Reading a nanobody interface on type II secretion system protein H

The starting design is a nanobody that is modelled to lie against Pseudomonas type II secretion system protein H mainly through its CDR3 loop. The structures and binding effects described here all come from computation, and none is an experimental observation.

Target sequence: MMFALGVLSLLTHQGISAYSKFSDELYVGAVARELAQTLRGARNQAALRHQAVLVRPLEEDWGKGWRVVLEQDGERLQEHRLHRPLKIATTSYRVVRFSARGAPLGVGFVGTTLDICPRTTLDSRHQVVLSPSGRVSLRSDEGRRCAPD

Starting nanobody: QVQLVESGGGVVQTGDSLMLSCTVSGHISRIVSLGWFRQTPRKQREFVAAIVVRNGRTIYGNSVKGRFTVSRDNAKNMVYLRMNSLKPEDTAVYFCAVDTDSYYDGFGVGYFTYWGQGTQVTVSS

Computed backbone of the complex, before any changes:
């Protein structure tokens, strides 16, 4: 009786832990892909509309989600709220801007990287990279981390 | 929670002066600029003036340059808009707004995170 309950408890704990890690990795990967698609779509919208477009964090926190708005009048084109909070860290910029021609940000833009991390580990295994040319790519560098809160 | 409260609106005559004020309360992690916008029923919200927190630089819309002055009281978290030589064209709802996200000095509506409810200014002929 006691050995059987101990073995069952250990197996249950290990199964829950493995499932939780797998679930987190899928979610972080999905968020990275969705953010990359949002950036590409925002660039396309800026070019099609001949108007500057912003992608900005919800409530000052990329980890809560983001929205796509026109720079001039604030019209919301898209909003994506994350149902599970993450840590999403940027290297240089709080807002991503595409000009009326689809060019990223302004004078002197050197690119930015958004690291996407679970809040528990803060390990960045998925990154969204916006180059100075406006190309959006997904990257899976290991060894990167988000800053703690 | 963040609140912006405008005051000082009202009905005035052409040529009069009016001063609007805005009190910013609540937690805001970073303020880049404080600005004023206005809106008439048929038009998009128009940029009026802003003041950059870091260096105190002021920026004005073309239609108000030389007539309006924006200023800030750092100690009281207040921003002011002094409006001189008012014209009927200045009739609008005036909104105070806070920009928290801009890394670059853009003043389009899309940059401003927090907004007041607005105060009506009416300029009679």
């Amino acid at each position: 009786m006691m050995f059987a309950l101990g073995v069952l408890s250990l197996l249950t704990h290990q199964g829950i832990s493995a499932y939780s890690k797998f679930s987190d990795e899928l979610y972080v990967g999905a968020v990275a892909r969705e953010l990359a698609q949002t950036l590409r779509g925002a660039r396309n919208q800026a070019a099609l509309r001949h108007q500057a477009v912003l992608v900005r964090p919800l409530e000052e926190d990329w980890g809560k989600g983001w929205r796509v708005v026109l720079e001039q009048d604030g019209e919301r084109l898209q909003e994506h709220r994350l149902h599970r909070p993450l840590k999403i860290a940027t290297t240089s910029y709080r807002v991503v801007r595409f000009s009326a021609r689809g060019a990223p940000l302004g004078v002197g833009f050197v690119g930015t990287t958004l690291d996407i991390c679970p809040r528990t580990t803060l390990d960045s295994r998925h990154q969204v990279v916006l180059s100075p040319s406006g190309r959006v790519s997904l990257r899976s560098d290991e060894g990167r981390r988000c800053a703690p809160d | 929670q963040v609140q912006l409260v405008e005051s000082g609106g009202g009905v005035v005559q052409t040529g009069d002066s009016l001063m609007l004020s805005c009190t910013v309360s609540g937690h805001i992690s970073r303020i880049v600029s404080l600005g004023w916008f206005r809106q008439t029923p048929r038009k998009q919200r128009e940029f009026v003036a802003a003041i950059v927190v870091r260096n105190g630089r002021t920026i004005y819309g073309n239609s108000v340059k030389g007539r309006f002055t924006v200023s800030r009281d750092n100690a009281k978290n207040m921003v002011y808009l002094r409006m001189n030589s008012l014209k009927p064209e200045d009739t609008a709802v005036y909104f105070c707004a806070v920009d928290t996200d801009s890394y670059y000095d853009g003043f389009g509506v899309g940059y401003f995170t927090y907004w007041g409810q607005g105060t009506q200014v009416t300029v009679s002929s």

Residues are numbered sequentially along each chain, without an antibody numbering scheme. In CDR3, V109 and G110 form backbone hydrogen bonds with the target loop at E71 and Q72, while Y111 rests against target L54 and E71. Target R56, on a strand, makes a salt bridge with binder D101 and hydrogen bonds with G110, Y111 and T113. Binder Y103 and Y104 meet target Y93 and R97 respectively, and binder S29, T100 and Y114 gather around target E60. Each round makes substitutions in the current lead, initially this design, and is judged against it.

1. What happens when D101G, Y111F and T113D are made together in CDR3? Result: The variant is predicted to bind far worse, and no reliable pose emerges. In the lead, all three positions engage target R56, and Y111 also hydrogen bonds to target E71. Any of these interactions could be disturbed, so no single substitution can be blamed.

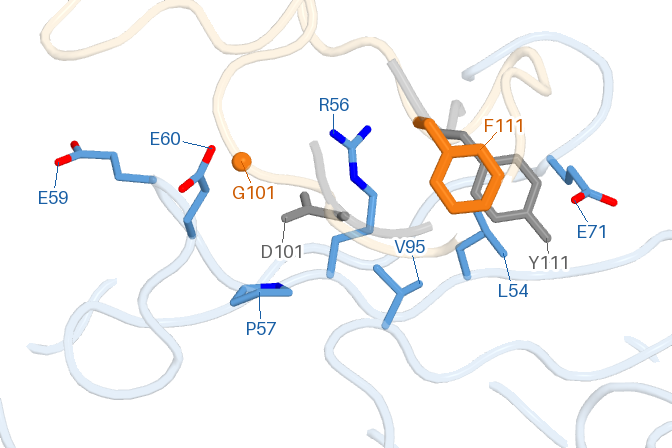
Y111F and D101G near target L54, R56, E71 and V95, with old side chains in gray, new ones in orange and target residues in blue. Dashes in these pictures mark polar contacts in a single prediction; the text goes by what most predictions agree on, which may be fewer bonds.

2. How does Y103K, in CDR3, fare? Result: It is predicted to bind worse. The tyrosine lay against target Y93, whereas lysine only grazes S92 and Y93, which suggests that a flexible, charged chain is a poor replacement for a flat ring. Elsewhere, binder Y111 gains a hydrogen bond to target R97, and S29 loses its bond to target E60.

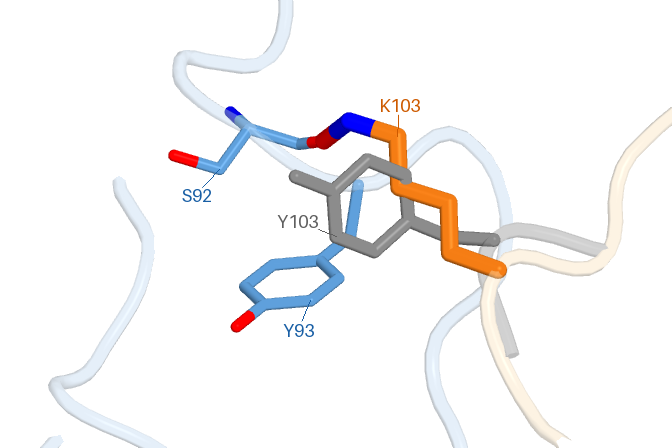
Y103K beside target S92 and Y93.

3. What about I28S in CDR1, with D101E and V109L in CDR3? Result: Predicted binding is far worse, and the variant cannot be placed with confidence. I28 only brushed target E60, but D101 paired with target R56 and V109 fitted along target Q72, D73 and G74. Longer side chains may upset those fits, though their separate effects are unknown.

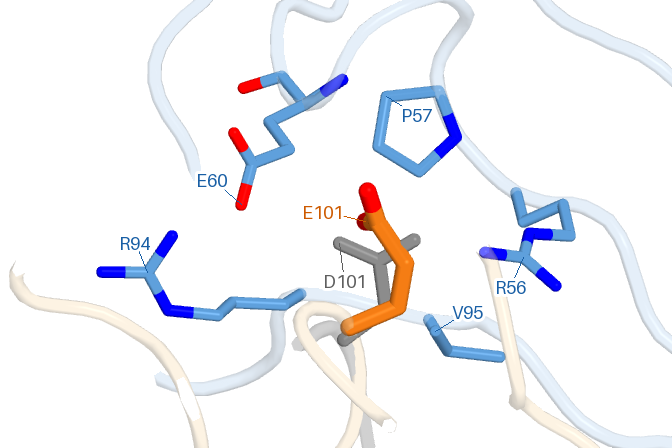
D101E, overlaid on the earlier design's pose, near target R56, R94 and V95.

4. Does V32I, in CDR1, make a difference? Result: Predicted binding is about the same, so the lead stands. Neither valine nor isoleucine keeps a lasting contact with the target, and there is apparently room for the extra carbon.

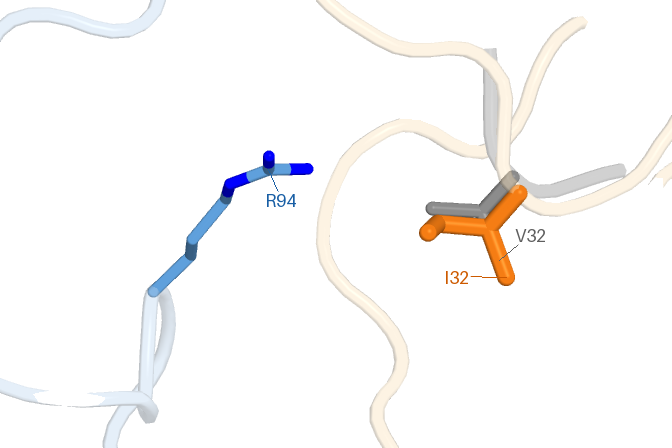
V32I with target R94.

5. What does F112Y do in CDR3? Result: The variant is predicted to bind about as well as the lead, and is not kept. Either ring only skims target R56, and the added hydroxyl finds no partner on the target. Neighbouring Y111 gains a hydrogen bond to target R97, without evident benefit.

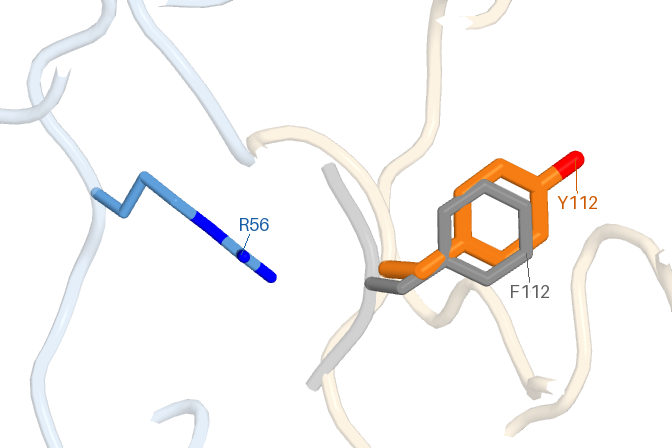
F112Y beside target R56.

6. And R30W, in CDR1? Result: This design is predicted to bind far worse, with no dependable pose. R30 sat near target R94, so removing one of these like charges might have seemed helpful. The old contacts do not explain the loss, although the bulky indole may be hard to accommodate.

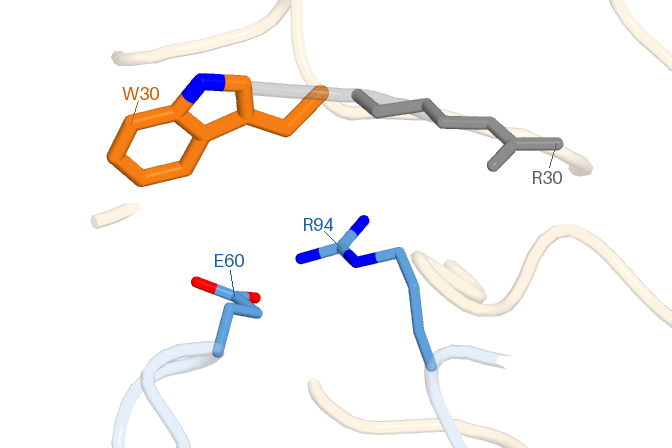
R30W with target E60 and R94.

7. Where does V109Y, in CDR3, take the design? Result: It is predicted to bind far worse, and its position on the target becomes uncertain. Valine nestled against target Q72, D73 and G74 while its backbone bonded to E71 and Q72. A large ring plausibly prevents the close approach that backbone pairing requires.

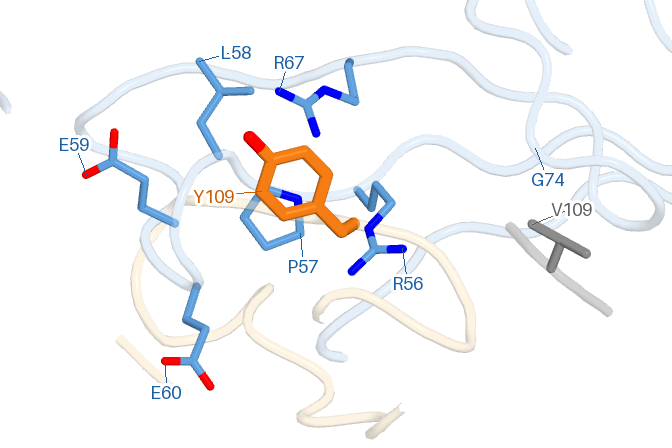
V109Y, overlaid on the earlier design's pose, with target R56, E60, R67 and G74.

8. What follows from V109F, the same ring without a hydroxyl? Result: Predicted binding is again far worse, with no convincing pose. Since both aromatic residues fail where valine fitted against the target loop, size or shape is a likelier problem than tyrosine's polarity.

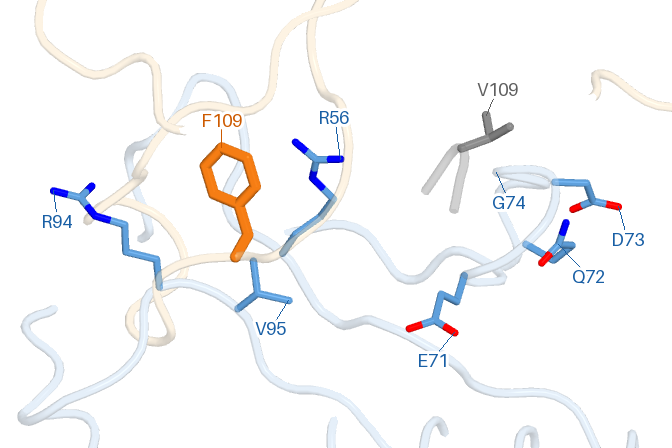
V109F, overlaid on the earlier design's pose, near target E71, Q72, D73 and G74.

9. How does the CDR3 substitution T113E turn out? Result: Predicted binding is essentially unchanged, and threonine stays. Its hydrogen bond to target R56 becomes a salt bridge, but the glutamate also lies near the negative target E60. Binder S29 loses its bond to E60, Y114 its packing there, and Y104 its packing with target R97. The gain and the costs may cancel.

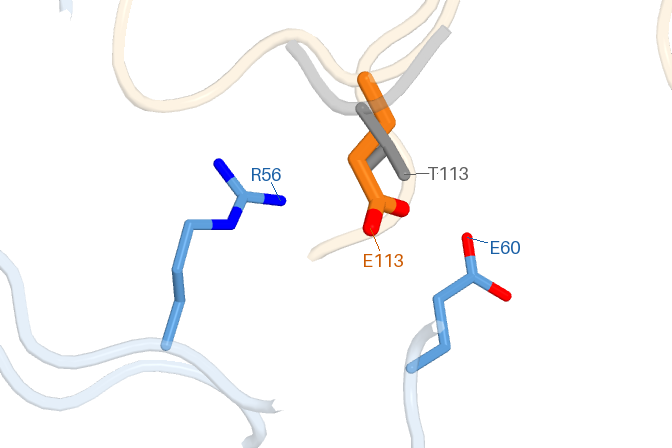
T113E with target R56 and E60.

10. What comes of combining D101G, S102G and Y111F in CDR3? Result: The variant is predicted to bind better and becomes the current lead. Position 101 trades its salt bridge with target R56 for a backbone hydrogen bond with R94, and position 102, previously out of contact, just reaches target Y93. F111 gives up the hydrogen bond to target E71, keeps the other contacts and adds packing with R97.

Binder Y103 now bonds to the backbone of target V95 and lies against R97 and G106, while the S29 bond to target E60 and Y104 packing with R97 disappear. The glycines may let the loop settle differently, but the credit belongs to the set. Round 1 differs only in having T113D instead of S102G, so the shared substitutions evidently depend on their context.

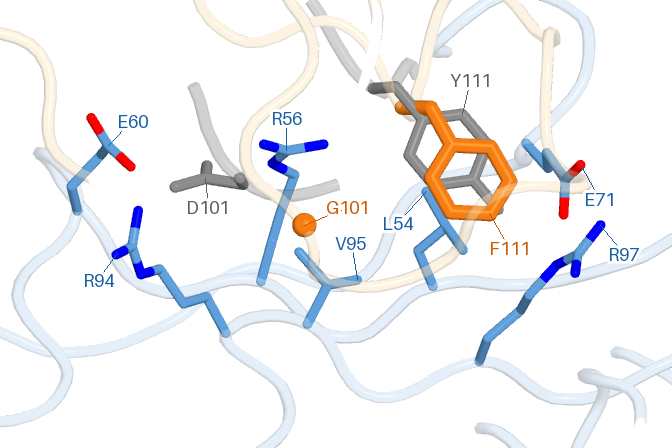
Y111F and D101G among target L54, R56, E71, R94, V95 and R97.

11. What is the effect of G110L, in CDR3? Result: The design is predicted to bind far worse and has no trustworthy pose. G110 made backbone hydrogen bonds with target R56 and E71. Glycine can approach closely and adopt unusual backbone angles, and leucine probably interferes with one or both abilities.

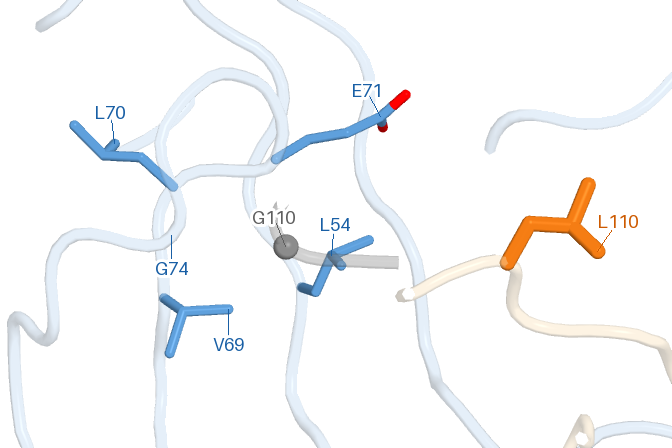
G110L, overlaid on the earlier design's pose, near target L54, V69, L70 and E71.

12. How does Y103E compare with the lead? Result: Predicted binding falls far below it, and no clear pose remains. The tyrosine now contacts target Y93, V95, R97, L105 and G106, and bonds to the V95 backbone. Glutamate could in principle pair with R97, but cannot supply that broad surface. With lysine also unfavourable, the ring seems to matter more than either charge.

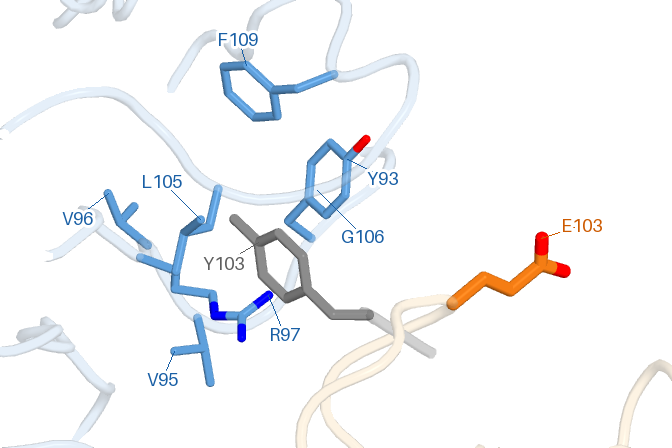
Y103E, overlaid on the earlier design's pose, among target Y93, V95, R97, L105 and G106.

13. What about the same substitution one position along, Y104E? Result: It is predicted to bind better and is carried forward. In the lead, Y104 no longer has a persistent target contact, and glutamate makes none either. The contacts therefore do not explain the improvement.

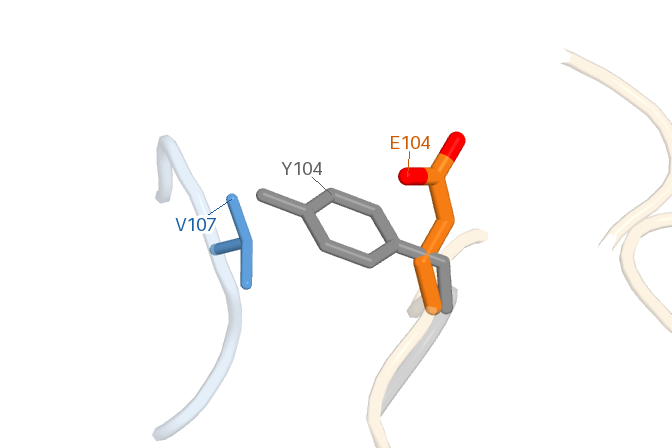
Y104E with target V107.

14. What happens if that position changes again, with E104G? Result: Predicted binding is better, making this the current lead. Position 104 still stays off the target, but binder V109 gains packing with target G74, and F111 with V95. G101 loses its backbone bond to target R94, as does binder D105 to R97. Because both glutamate and glycine improve on tyrosine without steady contact, an indirect effect on loop shape is plausible.

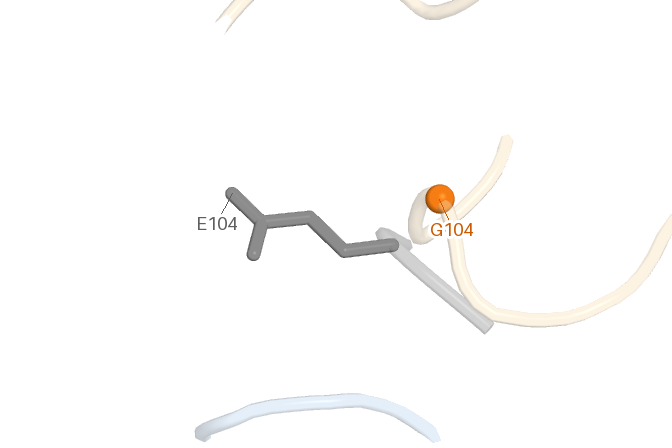
E104G, with no target residue close enough to be drawn.

15. How does G101F fare in the CDR3 loop? Result: It is predicted to bind worse. The ring reaches target R56, P57, E60, R94 and V95, but the backbone hydrogen bond that glycine now makes with V95 is gone. Binder F111 loses its bond to target R56 and its packing with V95, and D105 leaves target V107. The ring seems to win its contacts by displacing its neighbours.

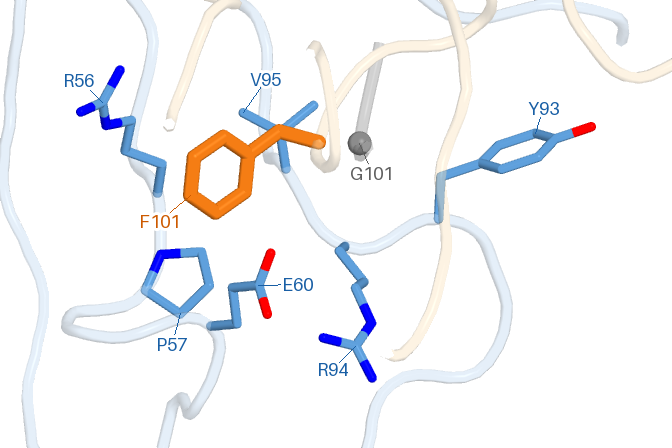
G101F among target R56, P57, E60, R94 and V95.

16. What do R30I in CDR1, and D105N and F111Y in CDR3, do together? Result: The combination is predicted to bind far worse. R30 lay against target Y93, whereas isoleucine only brushes E60 and R94. Neutral N105 keeps contact with target V107 but loses aspartate's salt bridge to R97. Y111 gains hydrogen bonds to target E71 and R97 while giving up packing with V95 and R97. The lost charge pair is a reasonable suspect, but it is not tested alone.

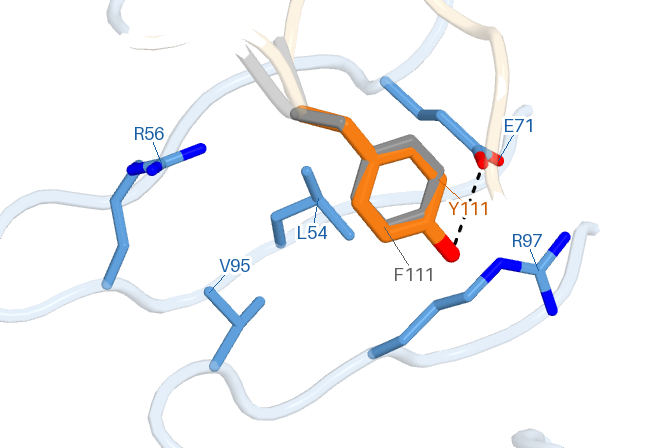
F111Y with target L54, R56, E71, V95 and R97.

17. And R30F in CDR1, joined by V109H and F111I in CDR3? Result: Predicted binding is far worse, with no settled pose. The residues replaced had met target Y93, the E71 to G74 loop, and the patch of L54, E71, V95 and R97, respectively. Rings at binder positions 30 and 109 were already unfavourable singly, so little can be concluded about isoleucine at 111.

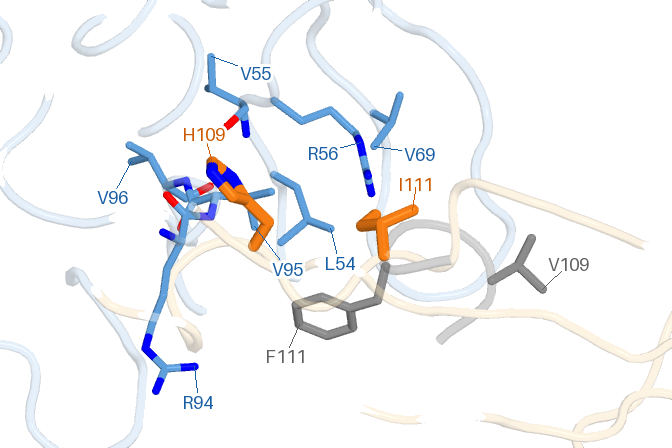
F111I and V109H, overlaid on the earlier design's pose, near target L54, R56, V69 and V95.

18. What does G101V do in CDR3? Result: Predicted binding hardly changes, and glycine is retained. Valine exchanges the backbone bond with target V95 for packing against R94 and V95, while binder R30 comes near the like charge of R94. This site apparently accommodates a modest side chain more easily than phenylalanine.

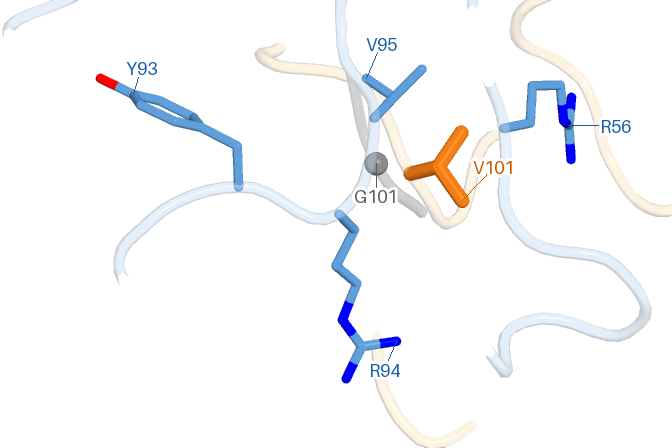
G101V with target R56, Y93, R94 and V95.

The best design is the lead from round 14, carrying D101G, S102G, Y104G and Y111F relative to the start. It is predicted to bind far better than the starting nanobody, with a confidently modelled interface.

Final nanobody: QVQLVESGGGVVQTGDSLMLSCTVSGHISRIVSLGWFRQTPRKQREFVAAIVVRNGRTIYGNSVKGRFTVSRDNAKNMVYLRMNSLKPEDTAVYFCAVDTGGYGDGFGVGFFTYWGQGTQVTVSS

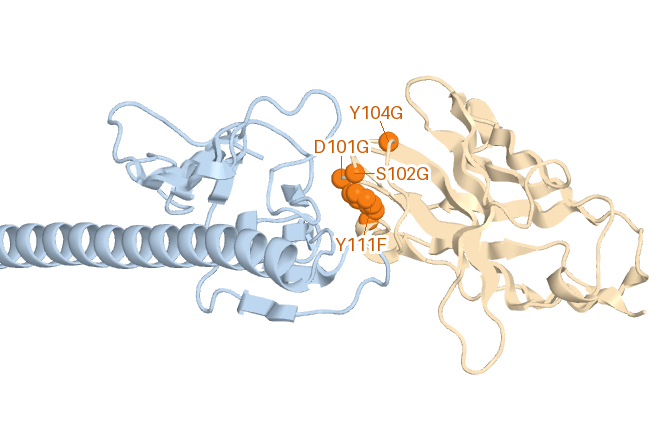
The final complex, with the target pale blue, the binder pale orange and side chains that differ from the start shown as orange spheres.

What, then, does this target want? The predictions favor a CDR3 that brings its backbone close to the surface, with compact V109 and G110 pairing with the target loop at E71 and Q72. They favor aromatic side chains at 103 and 111: tyrosine against target R94, R97 and G106, bonded to the V95 backbone, and phenylalanine across L54, E71, V95 and R97. Glycines at 101, 102 and 104 suit this arrangement, although valine is tolerated at 101, and the changes at 101, 102 and 111 improved the design only as a set.

Polar contacts complete the modelled interface: binder D105 pairs with target R97, T113 bonds to R56, and T100 and Y114 bond to E60. The predictions also favor keeping binder R30, which rests against target Y93. They argue against rings at 30, 101 and 109, leucine at 110, and lysine or glutamate at 103. An added contact or salt bridge is not enough in itself, since the rest of the loop may have to pay for it.